# Shaping a minibinder against a VapC toxin

Our target is a VapC family toxin from the Rhizobium/Agrobacterium group, part of a type II toxin-antitoxin system. Our binder is a helical miniprotein of 64 residues.

The target sequence: MEDVGRIYIDTNIFIAGFETRSDLAERIAMLFSSALIQTPPRFVTSELTLAELLVRPYRNHDAVLIDLYYSLISSSPWLEVWSVTREVLSAAASRRAGDSSRKLPDAVHIATAGLAGCSHLLSADKGIGPAQGESLPFSRLQPDRQTIEKLIESLGR

The starting binder: MSEEKEKLIEQLIELIESAIQILSPDRYERFMGGDGENAEENKAAYLRLAFLVLSQIAKLAEKI

Structure prediction before any mutation:
Amino acid sequence: MEDVGRIYIDTNIFIAGFETRSDLAERIAMLFSSALIQTPPRFVTSELTLAELLVRPYRNHDAVLIDLYYSLISSSPWLEVWSVTREVLSAAASRRAGDSSRKLPDAVHIATAGLAGCSHLLSADKGIGPAQGESLPFSRLQPDRQTIEKLIESLGR
Amino acid sequence: MSEEKEKLIEQLIELIESAIQILSPDRYERFMGGDGENAEENKAAYLRLAFLVLSQIAKLAEKI
Repeated sequence: MEDVGRIYIDTNIFIAGFETRSDLAERIAMLFSSALIQTPPRFVTSELTLAELLVRPYRNHDAVLIDLYYSLISSSPWLEVWSVTREVLSAAASRRAGDSSRKLPDAVHIATAGLAGCSHLLSADKGIGPAQGESLPFSRLQPDRQTIEKLIESLGR
Repeated sequence: MSEEKEKLIEQLIELIESAIQILSPDRYERFMGGDGENAEENKAAYLRLAFLVLSQIAKLAEKI
């Protein structure tokens, strides 16, 4: 695995980690617990991630899960949560203009990861990779067992 | 006291305050006392969040 700097965490990773009781959820919890505290934080996400996470619990009237996600997606020593600034939106629009099949939310995640200087982006969504001929400033990782285990080893030293 | 150590202590305090908020009796009762449709998943999620913050506290304390 290439040198692991900061890792951008996509919405579906949080869903897998906190809305299921699977082996994957256990490994995601271990991943988030494994990194040494650093400045800026090892893990990065977006306020857009919070908005995406809140849809299902609002639909289901799950006030408890809503409360949990507000607590989880908050900037702290282990997780940096980026605002969706005009700079992020402009970068996202530029990427989407180059690939009409790319959904705007995905473009926002990609733009945020790039601007935050992330080396990797962790997502189950295959559609968040580079468009044809596009160069991304980070490597995309899927949350399979081997990948997460290698990340944990790299972050734990 | 070095500037680096001061930052680590500030981060440790911030994590401890977060853990106190997460583990407050009111939240504990809400998450652990629930019996709705998703109660077991919500209990697991709550415990994972608490474990995450406590684990980060322990790791940070080792650096001090």

The site is built from target helices and neighbouring loops. It offers nonpolar side chains such as F18, F32, I37, L72, P77 and W78, alongside polar ones such as S33, T39, D62, D67 and S71.

Every structure and effect on binding here is computed, not measured, and may be mistaken. Each trial alters the running best, which at first is the starting binder.

## 1. R27V/R30K

We begin on the binder's second helix. R27 forms a salt bridge with target D67 and a hydrogen bond with target S71, while R30 pairs with D67 and rests on target V64.

The R27V/R30K variant is predicted to lose a great deal of affinity. K30 keeps the salt bridge but leaves V64, and V27 finds no stable partner. Valine is probably too short and nonpolar for this patch, though either change could contribute.

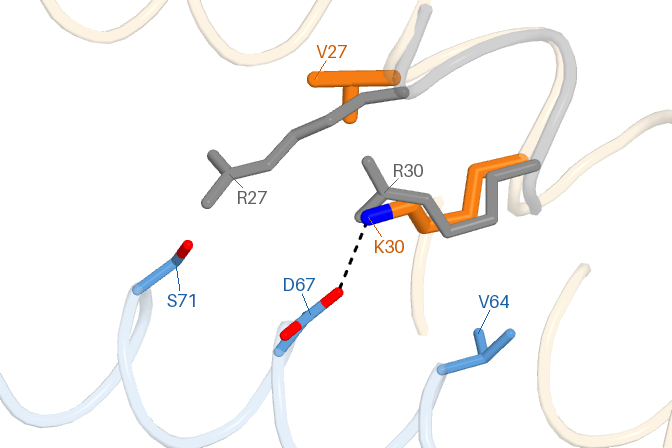
R27V/R30K near target V64, D67 and S71, with old side chains in gray, new ones in orange and target residues in blue. Each close-up shows one of several predicted models, with close polar atoms joined by dashes; the text goes by what most predictions agree on, which may be fewer bonds.

## 2. F31Y/Q56V

Binder F31, in the second helix, lies against target V64 and L68. Q56, in the third, hydrogen-bonds to the backbone of target F32 and touches I37 and W78.

F31Y/Q56V yields a binder predicted to be about equivalent to the running best, which stays. Y31 adds hydrogen bonds to target D67 and the L68 backbone, while V56 retains only W78. A gain at one position may be cancelling a loss at the other.

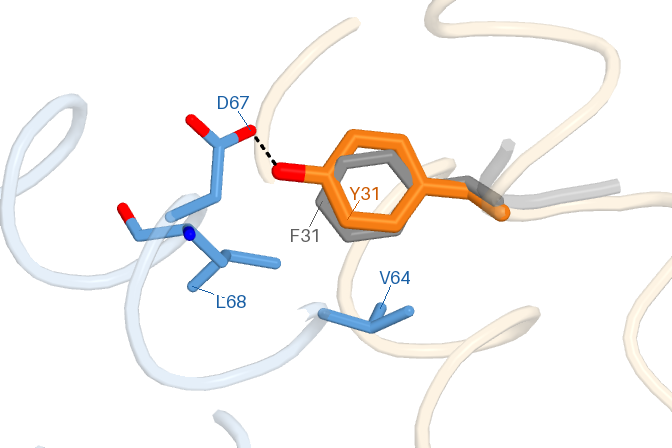
F31Y beside target V64, D67 and L68.

## 3. K59R

Further along the third helix, binder K59 leans on target S33 and S34.

With K59R, computed binding is essentially flat, so we keep lysine. Arginine hydrogen-bonds to the backbone of target S34 but lets go of S33. One long, positive side chain seems to serve about as well as the other.

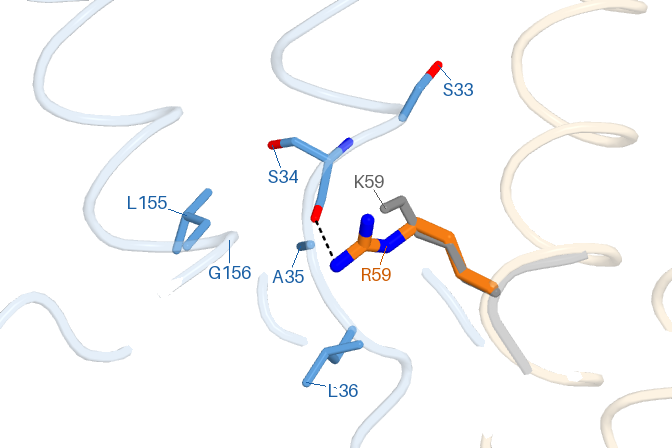
K59R with target S33, S34, A35 and L36.

## 4. L49D/K63E

Both positions are in the binder's third helix. L49 sits against target L72, and K63 hydrogen-bonds to the backbone of target I37.

With L49D/K63E, binding is expected to fall sharply. Neither acid holds a steady contact, and the binder docks differently. Burying aspartate against leucine would be costly, which makes L49D the likelier cause, but it is not tested alone.

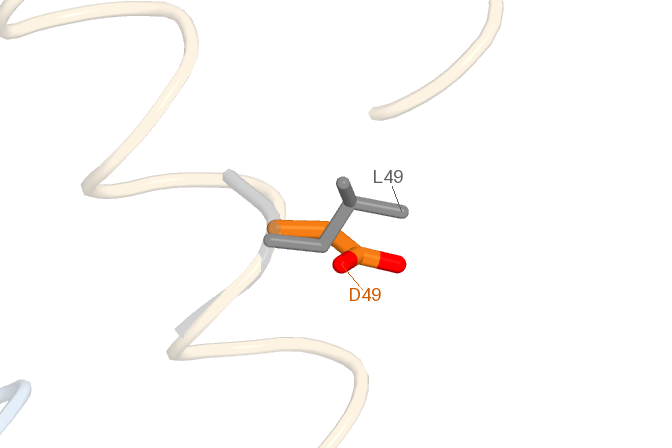
L49D, with the two binders superimposed and no target residue near enough to draw.

## 5. L15F

Now to the first helix, where binder L15 touches target P77.

The L15F variant shows greatly reduced binding in the model. Phenylalanine still reaches P77, but binder Q11 and E14 lose their contact with it. The larger ring probably pushes this helix out of its close fit.

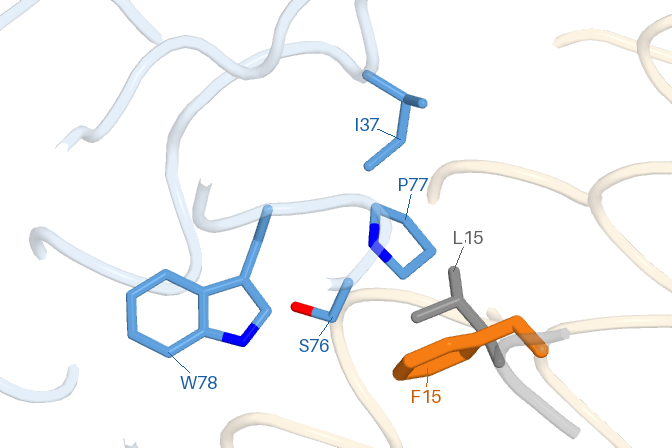
L15F among target I37, S76, P77 and W78.

## 6. Q11R/R27L/S55N

Here all three binder helices change. Q11 hydrogen-bonds to target T39 and touches P77, R27 holds target D67 and S71, and S55 only grazes target S33.

The predicted advantage goes to the running best, by a wide margin. R11 preserves the glutamine's contacts, and N55 gains hydrogen bonds to target S33. L27, however, merely rests against D67. Losing the arginine's polar contacts is the plausible cost, and the new bonds elsewhere do not rescue the design.

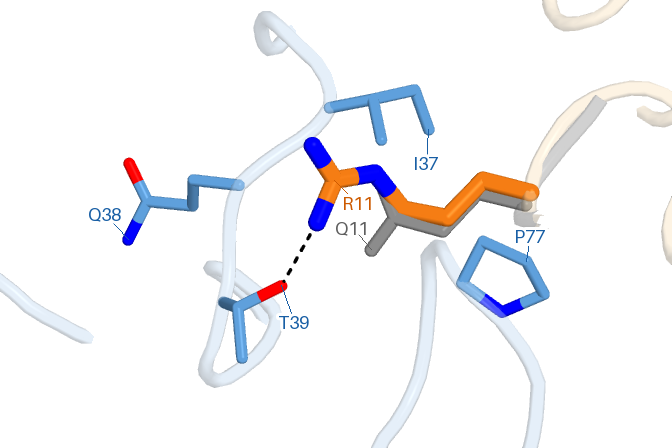
Q11R near target I37, Q38, T39 and P77.

## 7. F31L/R48E/K63E

Binder R48, in the third helix, hydrogen-bonds to the backbone of target G17 and T20 and lies across A25 and A29. F31 covers target V64 and L68, and K63 reaches the target's I37 backbone.

This variant loses much of its predicted affinity, and no reliable bound structure emerges. Arginine can donate hydrogen bonds to backbone carbonyls, whereas a charged glutamate cannot. That makes R48E a suspect, though the three changes cannot be separated.

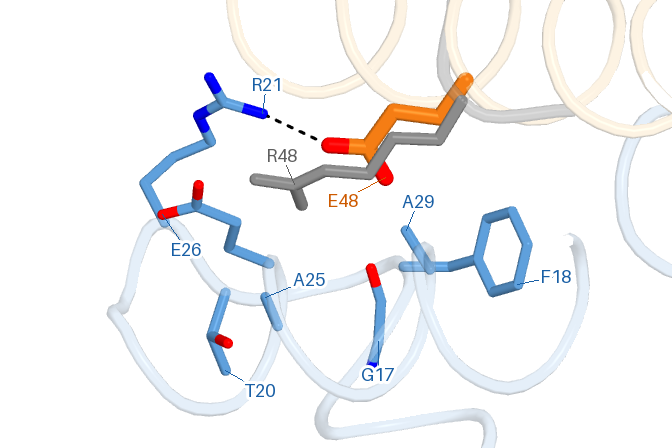
R48E with target G17, T20, A25 and A29.

## 8. F31S/Y46R/K59E

Again we alter binder F31, over target V64 and L68. In the third helix, Y46 just brushes target L68, and K59 meets target S33 and S34.

F31S/Y46R/K59E yields a far looser binder in the prediction. Its placement is too uncertain to read contacts from. Removing two aromatic rings while reversing a charge could disturb the binder's own fold as well as the interface.

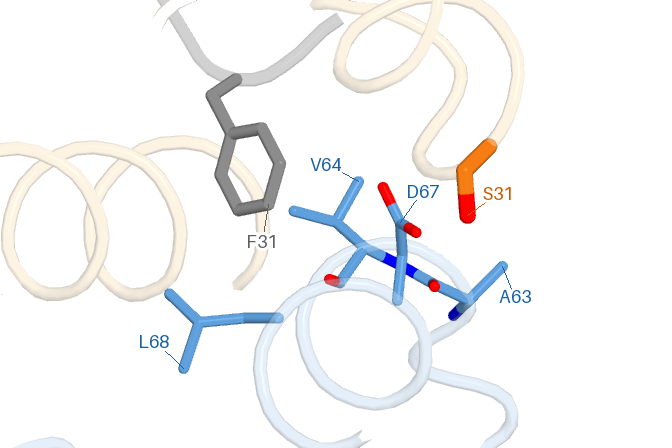
F31S superimposed on the running best, near target V64, D67 and L68.

## 9. L15Q/Q56Y/L60I

These positions face one region of the target. Binder L15 touches P77, Q56 contacts the F32 backbone, I37 and W78, and L60, in the third helix, rests on I37.

Predicted binding goes up, and this becomes the running best. Y56 keeps the glutamine's partners, adds target S33 and hydrogen-bonds to the A35 backbone. I60 spans target I37 and P77. Q15 still touches P77, although binder Q11 and E14 lose their target contacts. Fuller packing by the third helix probably outweighs that loss.

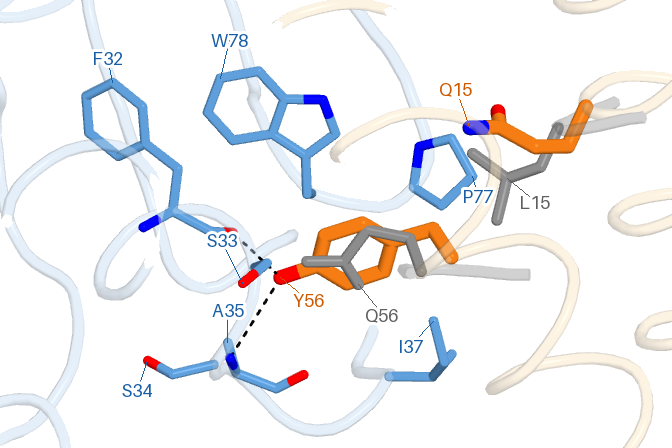
Q56Y and L15Q around target F32, A35, I37, P77 and W78.

## 10. Q15L

Binder Q15, against target P77, now returns to leucine, with Y56 and I60 still in place.

Binding is expected to increase, and we carry leucine forward. Binder Q11 and E14 regain P77, and Q11 recovers its hydrogen bond to target T39, though a few third-helix contacts slip. Leucine appears to suit the proline better than polar glutamine or bulky phenylalanine. So the previous gain belongs to Q56Y/L60I, without telling us how they share it.

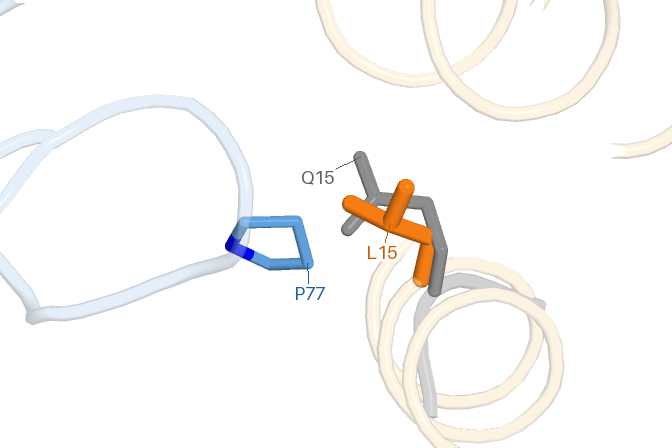
Q15L against target P77.

## 11. L52I/K59Q

In the third helix, binder L52 nestles against target F32, S33 and W78. K59 now hydrogen-bonds to the backbone of target S33 and A35.

The L52I/K59Q variant shows improved binding in the model, and both changes stay. I52 keeps target F32 and W78, while binder F51 picks up S33. Q59 hydrogen-bonds to the backbone of target A35 and I37 and touches L36. A neutral amide, able to donate and accept, may fit this loop well, but the credit goes to the pair.

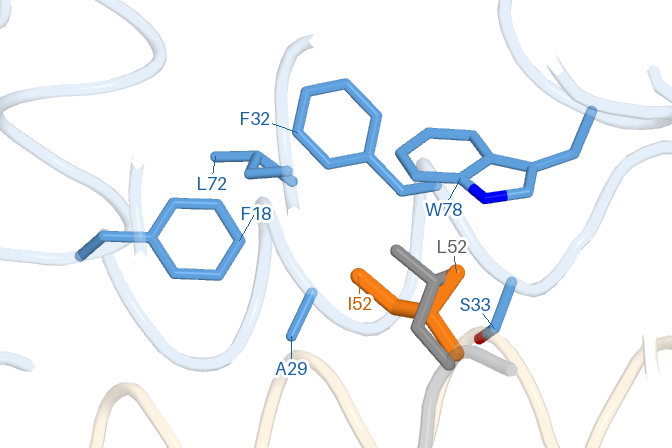
L52I among target F32, S33, L72 and W78.

## 12. K63Q

Near the binder's end, K63 by now makes only glancing contact with target I37.

K63Q against the running best is roughly a predicted tie, so lysine remains. Glutamine is just as peripheral, suggesting that this position contributes little in the current design.

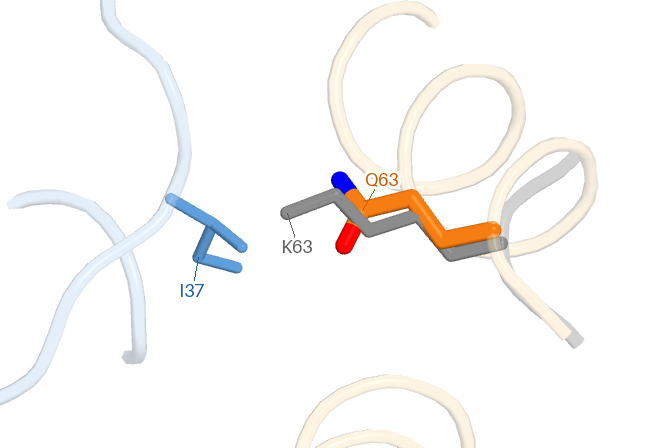
K63Q beside target I37.

## 13. R30Y/A45Y/Q59Y

Binder R30 pairs with target D67, and A45, in the third helix, tucks against target F18 and L68. Q59 holds the target backbone at A35 and I37.

The triple tyrosine variant is predicted to lose affinity heavily, and the model cannot place it with confidence. A ring may not fit where alanine sat. The variant also gives up the charge at binder position 30 and the amide at 59, so the cause is unresolved.

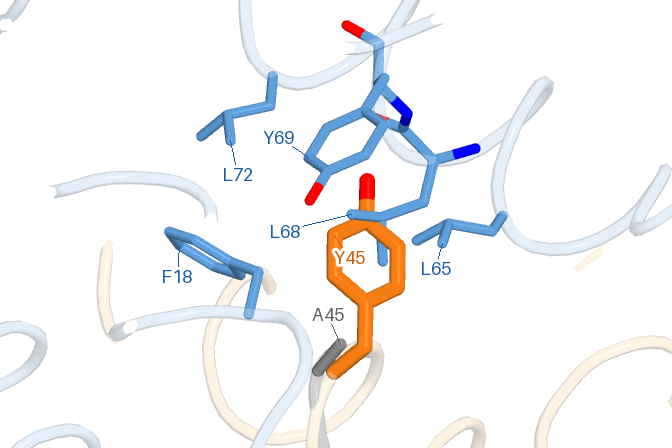
A45Y superimposed on the running best, near target F18, L65, L68 and L72.

## 14. L8I

Back in the first helix, binder L8 lies just within reach of target I37.

L8I yields a looser binder by prediction, and we keep leucine. Isoleucine makes no lasting target contact, but so small a difference hardly explains the result. Its branching near the backbone may unsettle the binder's own helix packing.

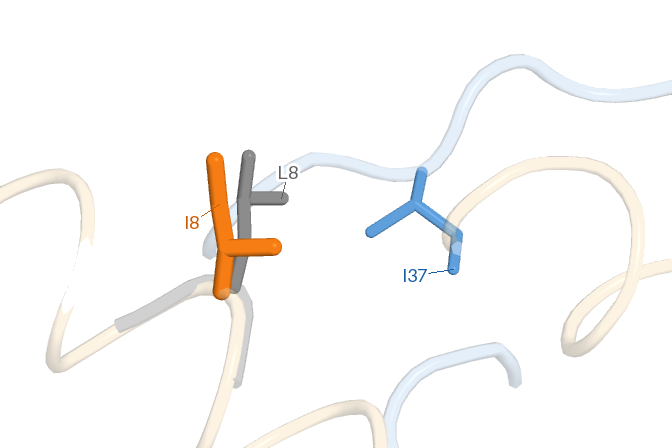
L8I near target I37.

## 15. F31T

This time binder F31, on target V64 and L68, changes alone.

Computed binding is up, and T31 joins the running best. Threonine touches only target V64. Binder R27 trades its salt bridge with target D67 for packing and a backbone hydrogen bond there, while binder N38 loses target D62 and A45 loses target L68. The contacts do not clearly explain the gain, though a smaller side chain may let the second helix settle better.

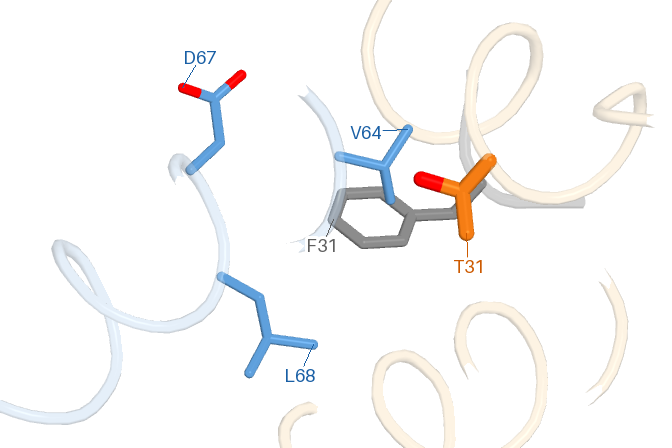
F31T with target V64, D67 and L68.

## 16. R27L/E40A/N42M

Binder R27 hydrogen-bonds to target S71 and the D67 backbone. Early in the third helix, E40 touches target R21, and N42 hydrogen-bonds to target D62 and rests on V64.

Binding is expected to decrease steeply, and there is no trustworthy complex to inspect. Each change makes a polar side chain nonpolar, which probably leaves polar target groups without partners.

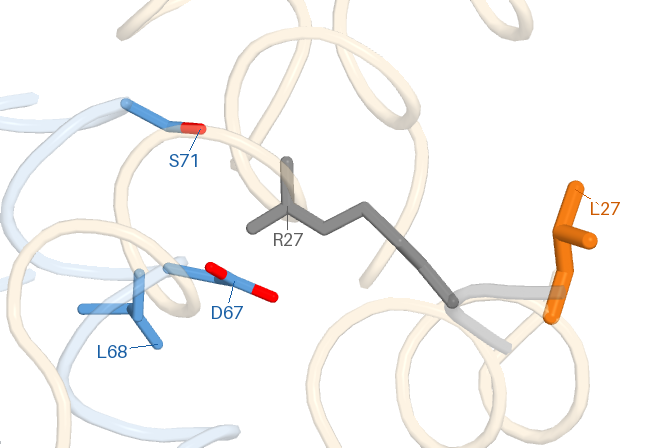
R27L superimposed on the running best, near target D67, L68 and S71.

## 17. R27I/E41M/Y56F

Binder R27 again starts on target D67 and S71, and E41, in the third helix, touches target E19. Y56 hydrogen-bonds to the backbone of target F32 and A35 while packing against F32, S33, I37 and W78.

This variant shows far weaker predicted binding, with no dependable docking position. Phenylalanine lacks the hydroxyl for those hydrogen bonds. Yet every variant lacking R27 has fared badly, so we cannot single out Y56F.

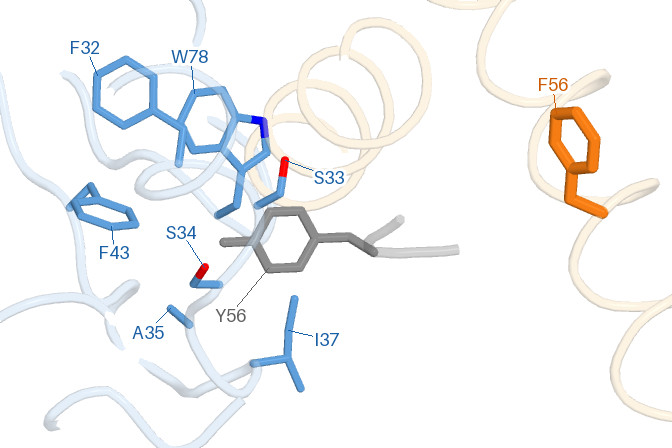
Y56F superimposed on the running best, among target F32, A35, I37 and W78.

## 18. K7T/T31W

Binder K7, in the first helix, lies against target T39 and hydrogen-bonds to it. T31 touches target V64.

The prediction favors the running best, so neither change is kept. T7 and W31 only skim their partners. Threonine is probably too short to replace the lysine, and tryptophan's bulk buys no extra packing, but either could account for the loss.

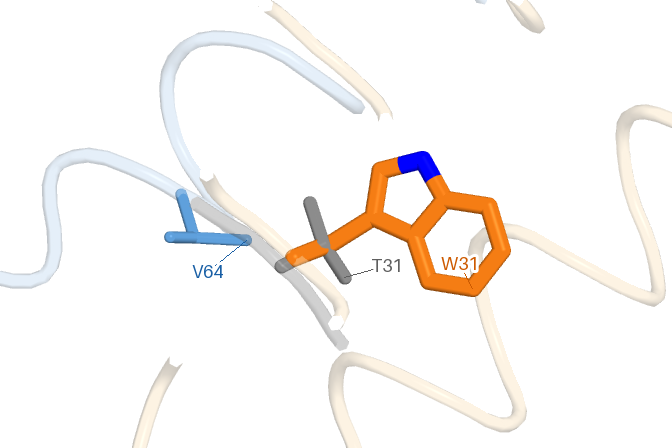
T31W beside target V64.

## What this target wants

The best design comes from trial 15 and carries F31T/L52I/Q56Y/K59Q/L60I. It is predicted to bind far better than the start, with a confidently modelled interface.

Its sequence: MSEEKEKLIEQLIELIESAIQILSPDRYERTMGGDGENAEENKAAYLRLAFIVLSYIAQIAEKI

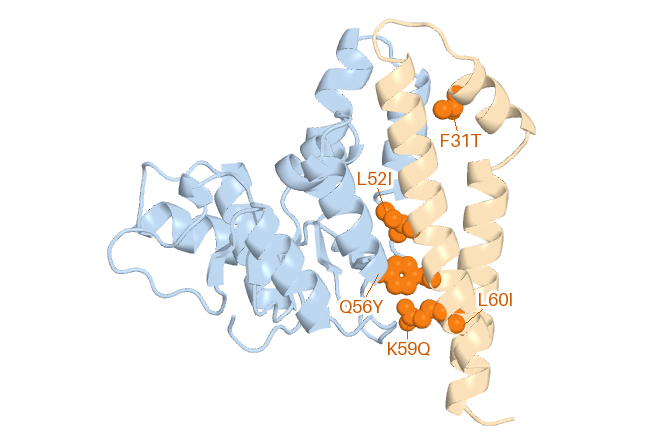
The final complex, with the target in pale blue, the binder in pale orange and side chains that differ from the start as orange spheres.

The predictions favor a third helix that combines nonpolar packing with hydrogen bonds to the target backbone. Binder A45 meets target F18, L49 meets L72, I52 meets F32 and W78, and I60 meets I37. Around them, binder R48, Y56 and Q59 reach the backbone, with the tyrosine adding broad packing. Most of this evidence comes from combined changes.

On the second helix, they favor arginine at 27 and 30, facing target D67 and S71, and threonine over phenylalanine at 31. Nearby, binder N42 supplies a polar partner for target D62. On the first helix, they favor leucine at 8 and 15, with K7 and Q11 reaching target T39.

They argue against phenylalanine or glutamine at binder position 15 and isoleucine at 8. Less certainly, because other changes came along, they argue against nonpolar residues at 27, acids at 48 or 49, and a large ring at 45.